The target is a dirigent protein from Picea sitchensis.

Target sequence: MASSLLFPTLAMGMATLVMAAAGEGEMNMVFYMHDNLIRNNDETAFPVAGMNGSSSDPGKFGTLVVFSDVINERPQMNESNSHNIVGLAKGMYVNTNPVTGLHFLMVFTVVFQSKEYNGSSLEMQGTARFDQPTSEYAVVGGTGKFRFARGYALSTTESIYRGNAVMKLNTTFRTT

Starting nanobody, numbered sequentially along the chain: EVQLVESGGGLVQAGGSLRLSCVASGIDIEDDILAWYRQPPGNERDWVATIGKYGSDYADSVKGRFTVSRDNAKNTLYLQMNSLEPEDTATYYCWDRYPNIWGQGTLVTVSS

Here is the predicted structure of the unmutated complex.
């Protein structure tokens, strides 16, 4: 009796921790998006178009980047540990700031690969504003277990090294 | 240890000028995304100016009066403030986007 109660309580505790991080009826998830532009067998992001045929510098206005970034629970760059994988962030960003090159329109899907949410997705859109400490994206929808999702994600830079970045996403949304 | 230290604040009459400095240590600021923010008394911290690799930008309230620049040899960010107005009175902070560090601030008081 006691050991069986511990397992259901732990599973309920994990679900409760997600719900307890947000208000009633809201979900909160914190995960890390690993965006690798360095050409070293682990690139997850590629510039594919730009102004005047130039597609090599995401910092220039008009550069379009396509990405499929790992999302996990680890803030550290270059973790070889495949545990705690949440899923993939798939989409694109384009440099939309002709003055500084510090604003990017982000349009992407978070496709979950965890046991609980495998195959479900959140759909995100907004502006990454590198001239501010925090950027905000809208959660504009979802699929599977996240149908009718709406909410927001707060993005901060966890680390940067030689064109690779780890972005923290603190995501809050409702599915009803 | 990574630090940003502001200096150059003080009391100035309206219409005057000041140059603020932000000296970085423990990091190299070349090509960094750097900004000036200000906090007026009793108010929230407001964005003032940003300098990046390819350009600089300014809040509408300071365009044409303030200029952000950097001197890589001195590892220093500057804010040149001209035609100062009483509304520019605030504590001014420098910020380096990565490693997401703030200076301690320098007070600017503009008297009418």
């Amino acid at each position: 009796m006691a050991s069986s109660l511990l397992f259901p309580t732990l599973a309920m505790g994990m679900a409760t921790l997600v719900m307890a991080a947000a208000g009633e009826g809201e979900m909160n998830m914190v995960f890390y998006m690993h965006d690798n532009l360095i050409r070293n067998n682990d690139e997850t992001a590629f510039p594919v178009a730009g102004m005047n045929g130039s597609s090599s510098d995401p910092g220039k206005f008009g550069t379009l980047v396509v990405f499929s970034d790992v999302i996990n629970e680890r803030p550290q760059m270059n973790e070889s540990n495949s545990h705690n994988i949440v899923g993939l962030a798939k989409g694109m960003y384009v440099n939309t700031n002709p003055v500084t090159g510090l604003h990017f329109l982000m349009v992407f899907t978070v496709v979950f690969q965890s046991k609980e949410y495998n195959g479900s997705s959140l759909e995100m859109q907004g502006t990454a504003r590198f001239d501010q400490p925090t950027s905000e994206y809208a959660v504009v929808g979802g699929t599977g277990k996240f149908r009718f999702a709406r909410g927001y994600a707060l993005s901060t830079t966890e680390s940067i090294y030689r064109g690779n970045a780890v972005m923290k996403l603190n995501t809050t949304f409702r599915t009803t | 240890e990574v630090q940003l230290v502001e200096s150059g604040g003080g009391l100035v009459q309206a219409g005057g000028s000041l140059r603020l400095s932000c000296v970085a240590s423990g990091i190299d600021i070349e090509d960094d995304i750097l900004a000036w923010y200000r906090q007026p008394p009793g108010n929230e911290r407001d964005w003032v100016a940003t300098i990046g690799k390819y350009g600089s930008d300014y809040a509408d309230s300071v365009k044409g009066r303030f200029t952000v620049s950097r001197d890589n040899a001195k590892n220093t960010l500057y804010l040149q403030m001209n035609s100062l107005e009483p509304e520019d009175t605030a504590t001014y902070y420098c910020w380096d986007r990565y490693p997401n560090i703030w200076g301690q601030g320098t007070l600017v008081t503009v008297s009418s």

All structures and binding effects described here come from computation, not experiment.

The first variant combines G55S and D57K in the binder's CDR2 with Y98F in CDR3. G55 grazes target V99 and T100, binder D57 rests against V99, and Y98 lies on target S159 and I160. The variant is predicted to bind far worse, so the starting sequence remains the working design. No reliable pose emerges, and the loss could come from the charge reversal, the added side chain at 55 or the missing hydroxyl at 98.

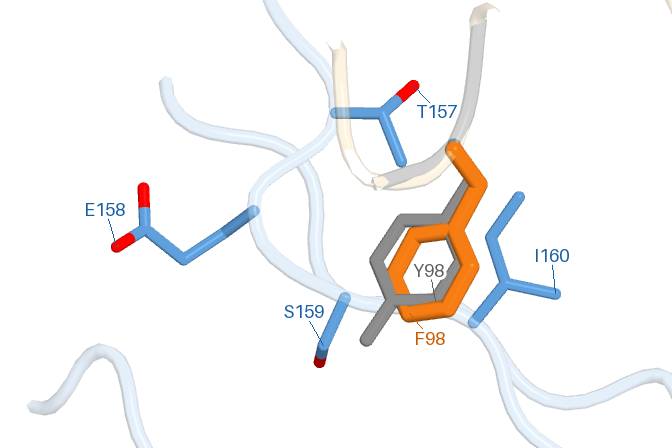
Y98F on the earlier pose near target T157 to I160, with the old side chain gray, the new one orange and target residues blue. Dashes in these pictures mark polar contacts in a single prediction; the text follows the consensus of the predictions, so the two can differ.

W95L and Y98Q both alter CDR3, where W95 covers target D131, Q132 and P133, and Y98 meets S159 and I160. Predicted affinity decreases, and the binder's placement is uncertain. Leucine may be too small to replace the broad tryptophan ring, though the glutamine could also contribute.

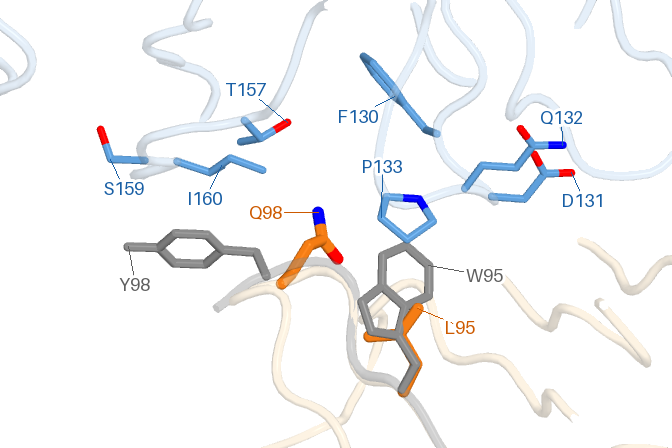
W95L and Y98Q on the earlier pose, near target F130 to P133, S159 and I160.

G55Y and Y98W put large rings where the binder skims target V99 and T100 and leans on S159 and I160. This variant ranks far worse and has no dependable pose. A tyrosine may not fit where glycine sits so near the target, but its effect cannot be separated from the tryptophan's.

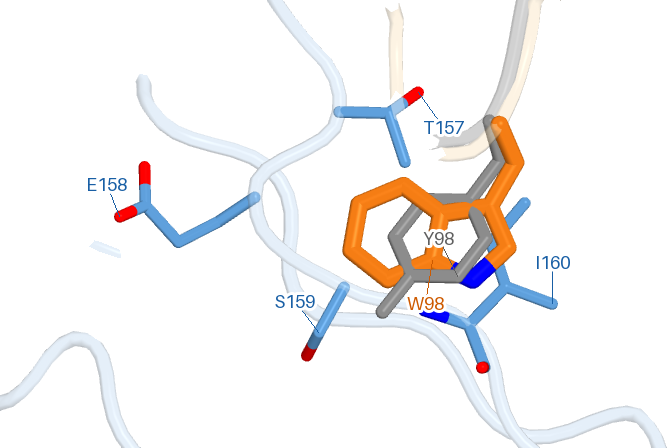
Y98W on the earlier pose, beside target T157 to I160.

T50S and D57E are conservative substitutions in CDR2, where T50 touches target D131 and binder D57 touches target V99. The pair is predicted to bind better and becomes the working design. S50 keeps the D131 contact and adds a hydrogen bond to it, while E57 hydrogen-bonds to target N97. Binder I33 now reaches D131 too. The smaller serine may orient its hydroxyl more freely, and the longer glutamate may reach a new partner, together outweighing E57's proximity to the like-charged D131.

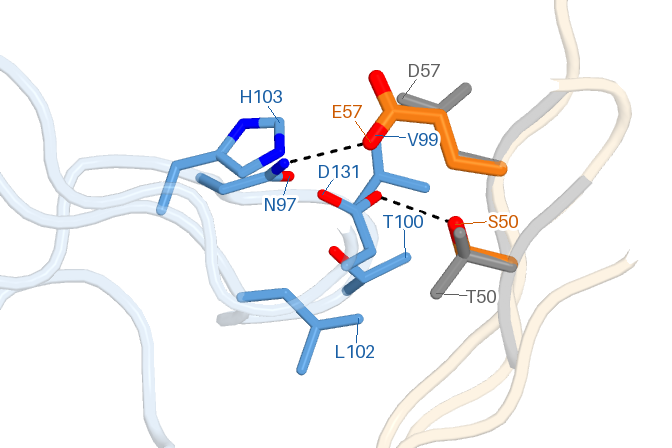
T50S and D57E, with the old binder laid onto the new pose, near target N97, V99, T100 and D131.

Next come I33W in CDR1 and R97Q in CDR3. I33 nestles against target L102, F130 and D131, while R97 lies along F130 and hydrogen-bonds to T157. Predicted affinity falls sharply, and no trustworthy pose is found. Tryptophan may overfill the hydrophobic patch, or glutamine may be too short to stand in for arginine.

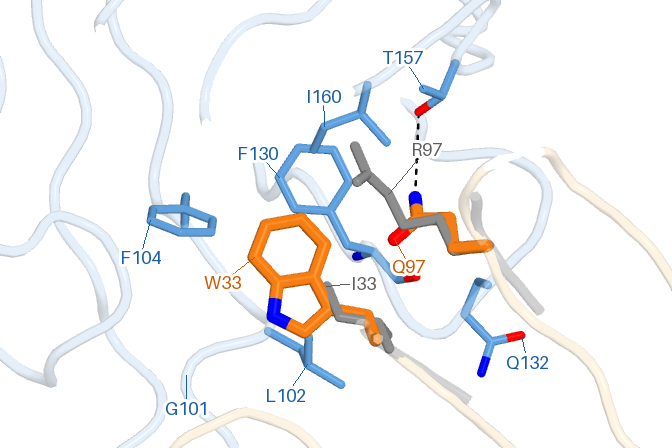
I33W and R97Q near target L102, F130 and T157.

K53Y changes a CDR2 lysine that only brushes target D57, and W95T replaces the ring over D131 to P133. The variant ranks far worse, without a settled pose. Both substitutions of W95 shrink it and accompany losses, suggesting that its area matters, although removing a positive charge near an aspartate could also hurt.

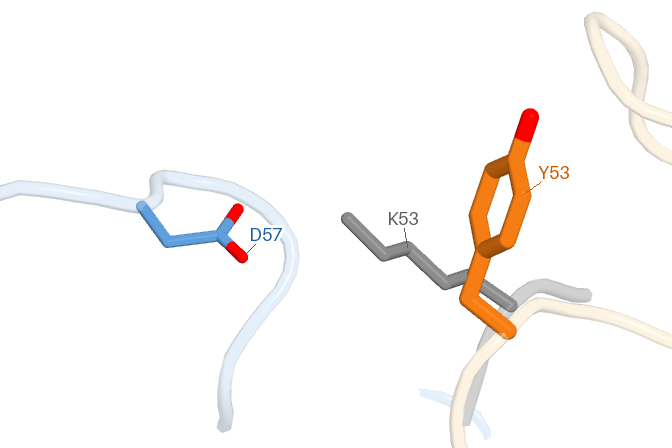
K53Y on the earlier pose, beside target D57.

N100L and I101F lie at the CDR3 margin: binder N100 has only fleeting contact with target T157, and I101 has no consistent partner. The variant is predicted to bind far worse and cannot be placed reliably. The old contacts do not explain this, though the loop's shape may have changed.

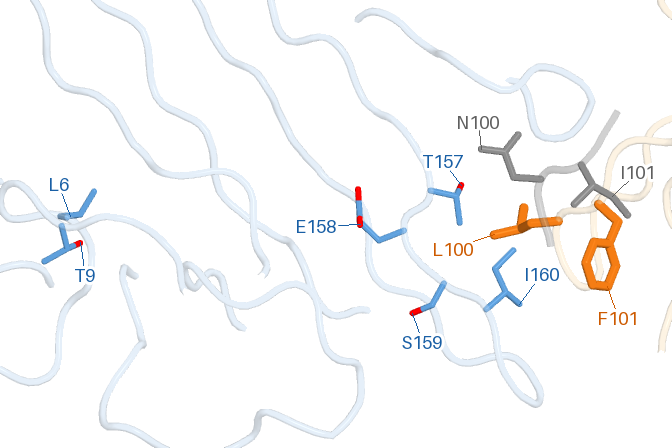
N100L and I101F near target T157 to I160.

A35V, G52S and Y98K span all three CDRs. A35 and G52 just reach target D131 and L102, respectively, while Y98 now rests on I160 and hydrogen-bonds to its backbone. Predicted affinity increases, and all three are carried forward. V35 presses against D131, which I33 no longer contacts. S52 fits against target T100 and L102 and hydrogen-bonds to the T100 backbone. K98 keeps the I160 contact without the hydrogen bond. Nearby, K53 forms a salt bridge with target D57, and E57 gains contact with V99 and a hydrogen bond to T100. Modest enlargements at 35 and 52 plausibly fill gaps, but no single substitution can take the credit.

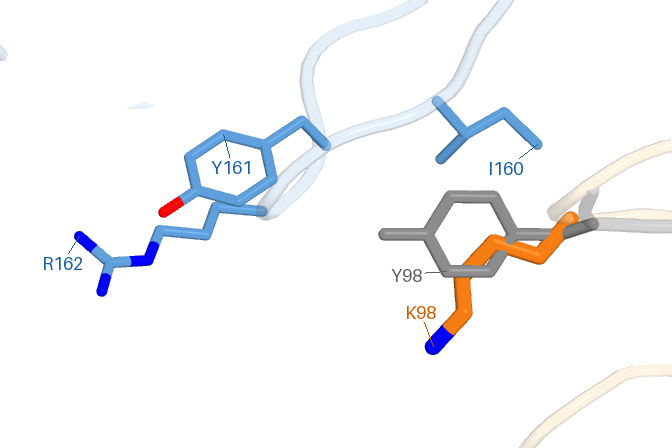
Y98K beside target I160, Y161 and R162.

S50T, Y54R and E57S all fall in CDR2. S50 hydrogen-bonds to target D131, Y54 hydrogen-bonds to target D57 and lies across D57, G59 and K60, and E57 hydrogen-bonds to target N97 and T100. The variant ranks far worse, with its pose unresolved. Arginine might suit target D57, but it gives up the ring and brings positive charge toward K60, while serine probably cannot reach E57's partners.

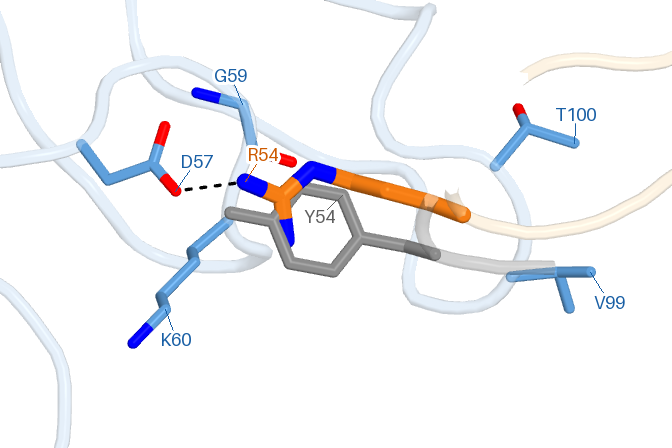
Y54R near target D57, G59 and K60.

S52G removes the side chain that meets target T100 and L102, and Y54V replaces the tyrosine spanning target D57, G59 and K60. Predicted affinity drops steeply, and no convincing pose appears. Each substitution removes a hydroxyl and some contact surface, which likely loosens CDR2's hold.

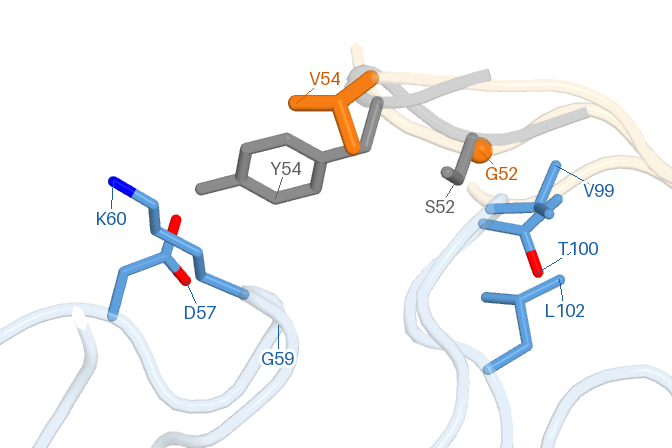
S52G and Y54V on the earlier pose, near target D57, G59, K60, T100 and L102.

Y54R and E57S return with S50 left in place, again replacing the residues that hydrogen-bond to target D57, N97 and T100. This variant is also predicted to bind far worse and lacks a reliable pose. The earlier loss therefore does not require S50T, though the shares of these two substitutions remain unknown.

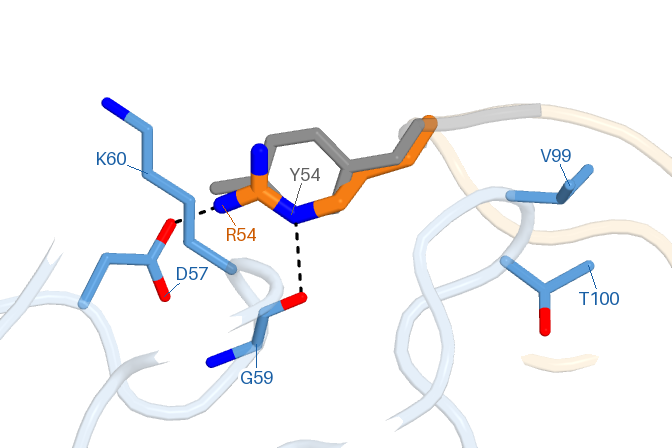
Y54R beside target D57, G59, K60, V99 and T100.

S50K and S52Y enlarge the serines that hydrogen-bond to target D131 and the T100 backbone. The result ranks far worse, and its placement is unclear. Lysine could in principle pair with D131, but these close contacts probably leave too little room for one or both new side chains.

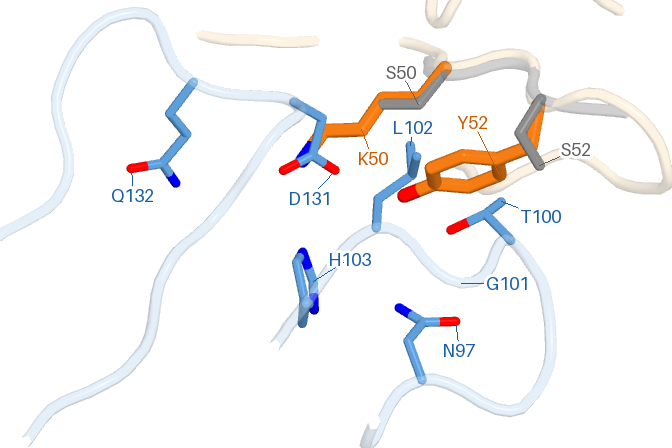
S50K and S52Y on the earlier pose, near target T100, L102 and D131.

S56E changes a CDR2 residue that lightly touches target V99 and T100, while P99T changes a CDR3 residue with no lasting target contact. The variant is predicted to bind better and becomes the working design. E56 stays marginal, and T99 still has no steady partner. Y54 stops leaning on target D57 but keeps its hydrogen bond, and R97 loses T157. The contacts do not account for the gain, which might reflect loop conformation or overall charge.

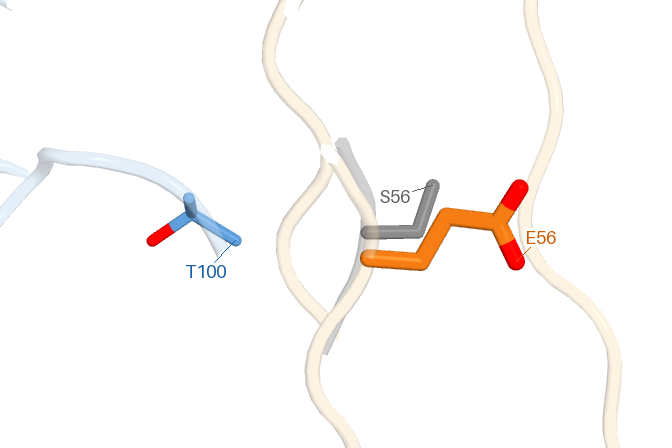
S56E near target T100.

Y54W and G55R alter neighbors in CDR2. Y54 hydrogen-bonds to target D57 and touches G59, K60 and T100, while G55 now shares a backbone hydrogen bond with target V99. Predicted affinity decreases greatly, and no pose is well supported. Tryptophan lacks tyrosine's hydroxyl, and a side chain at 55 may obstruct the close approach of the backbones.

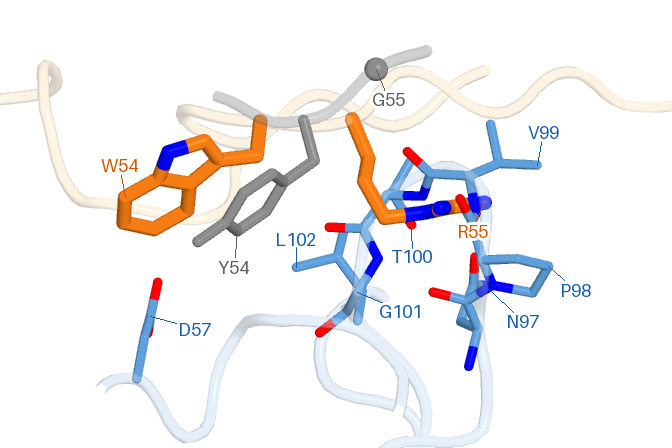
Y54W and G55R on the earlier pose, near target D57, V99 and T100.

V35F, S52Q and E57M replace the valine against target D131, the serine against T100 and L102, and the glutamate bonded to N97 and T100. The variant ranks far worse, with no credible pose. The first two may crowd the interface, while methionine cannot reproduce the carboxylate's hydrogen bonds.

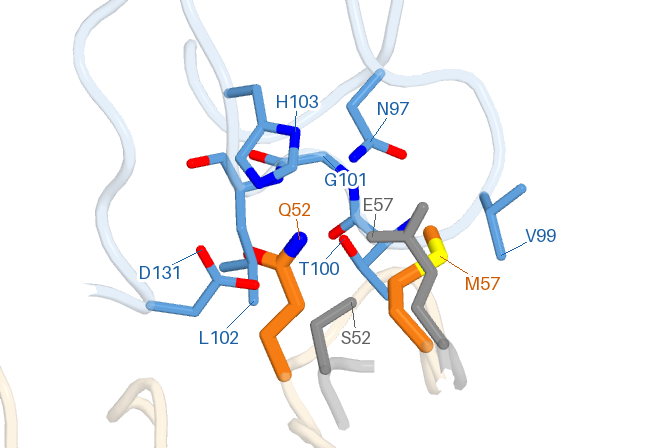
S52Q and E57M on the earlier pose, near target N97, T100 and L102.

S52P, G55H and E57S change three binder residues that hydrogen-bond to the target loop from N97 to T100. The variant is predicted to bind far worse, and its pose is uncertain. Proline's rigidity, histidine's bulk and serine's short reach could each disrupt that network.

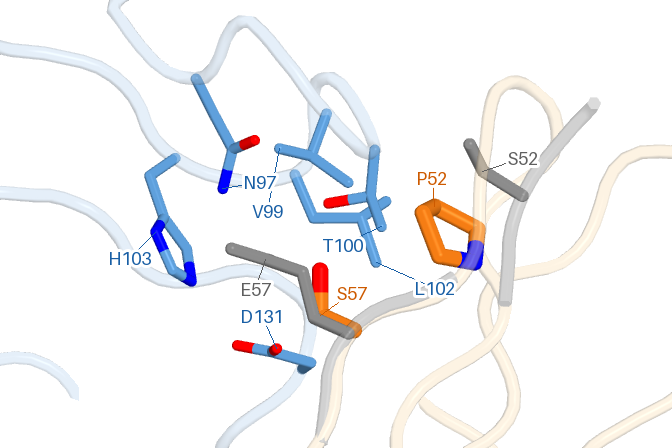
S52P and E57S on the earlier pose, near target N97, V99, T100 and L102.

The best design overall carries A35V, T50S, G52S, S56E, D57E, Y98K and P99T. It ranks far better than the start, and its interface is predicted with confidence.

Final sequence: EVQLVESGGGLVQAGGSLRLSCVASGIDIEDDILVWYRQPPGNERDWVASISKYGEEYADSVKGRFTVSRDNAKNTLYLQMNSLEPEDTATYYCWDRKTNIWGQGTLVTVSS

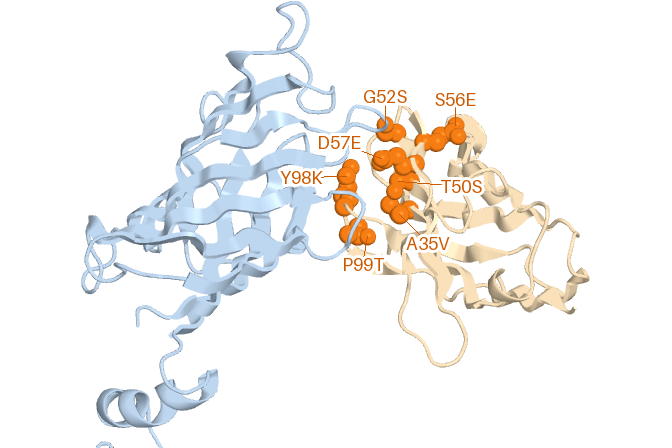
The final complex, with the target pale blue, the binder pale orange and side chains that differ from the start as orange spheres.

Against this target, the predictions favor a compact, polar CDR2 along the loop from N97 to L102: a small hydroxyl at binder position 52, glycine at 55 for backbone pairing, and glutamate at 57 to reach target N97 and T100. Beside it, a positive side chain at 53 and tyrosine at 54 engage target D57.

Around target F130 to P133, they favor medium aliphatic residues at binder positions 33 and 35, serine at 50 and a broad ring at 95. The framework helps, with Y37 hydrogen-bonding to the D131 backbone and W102 resting on P133. The long side chains of binder R97 and K98 lie against target I160, with R97 also covering F130. Glutamate at 56 and threonine at 99 are favored as a pair, for no clear structural reason.

The predictions disfavor bulk at binder positions 33, 35, 50 and 52, any replacement tried for Y54, G55 or E57, and shrinking W95 or R97. Because every variant combines substitutions, these are patterns across variants and not isolated effects.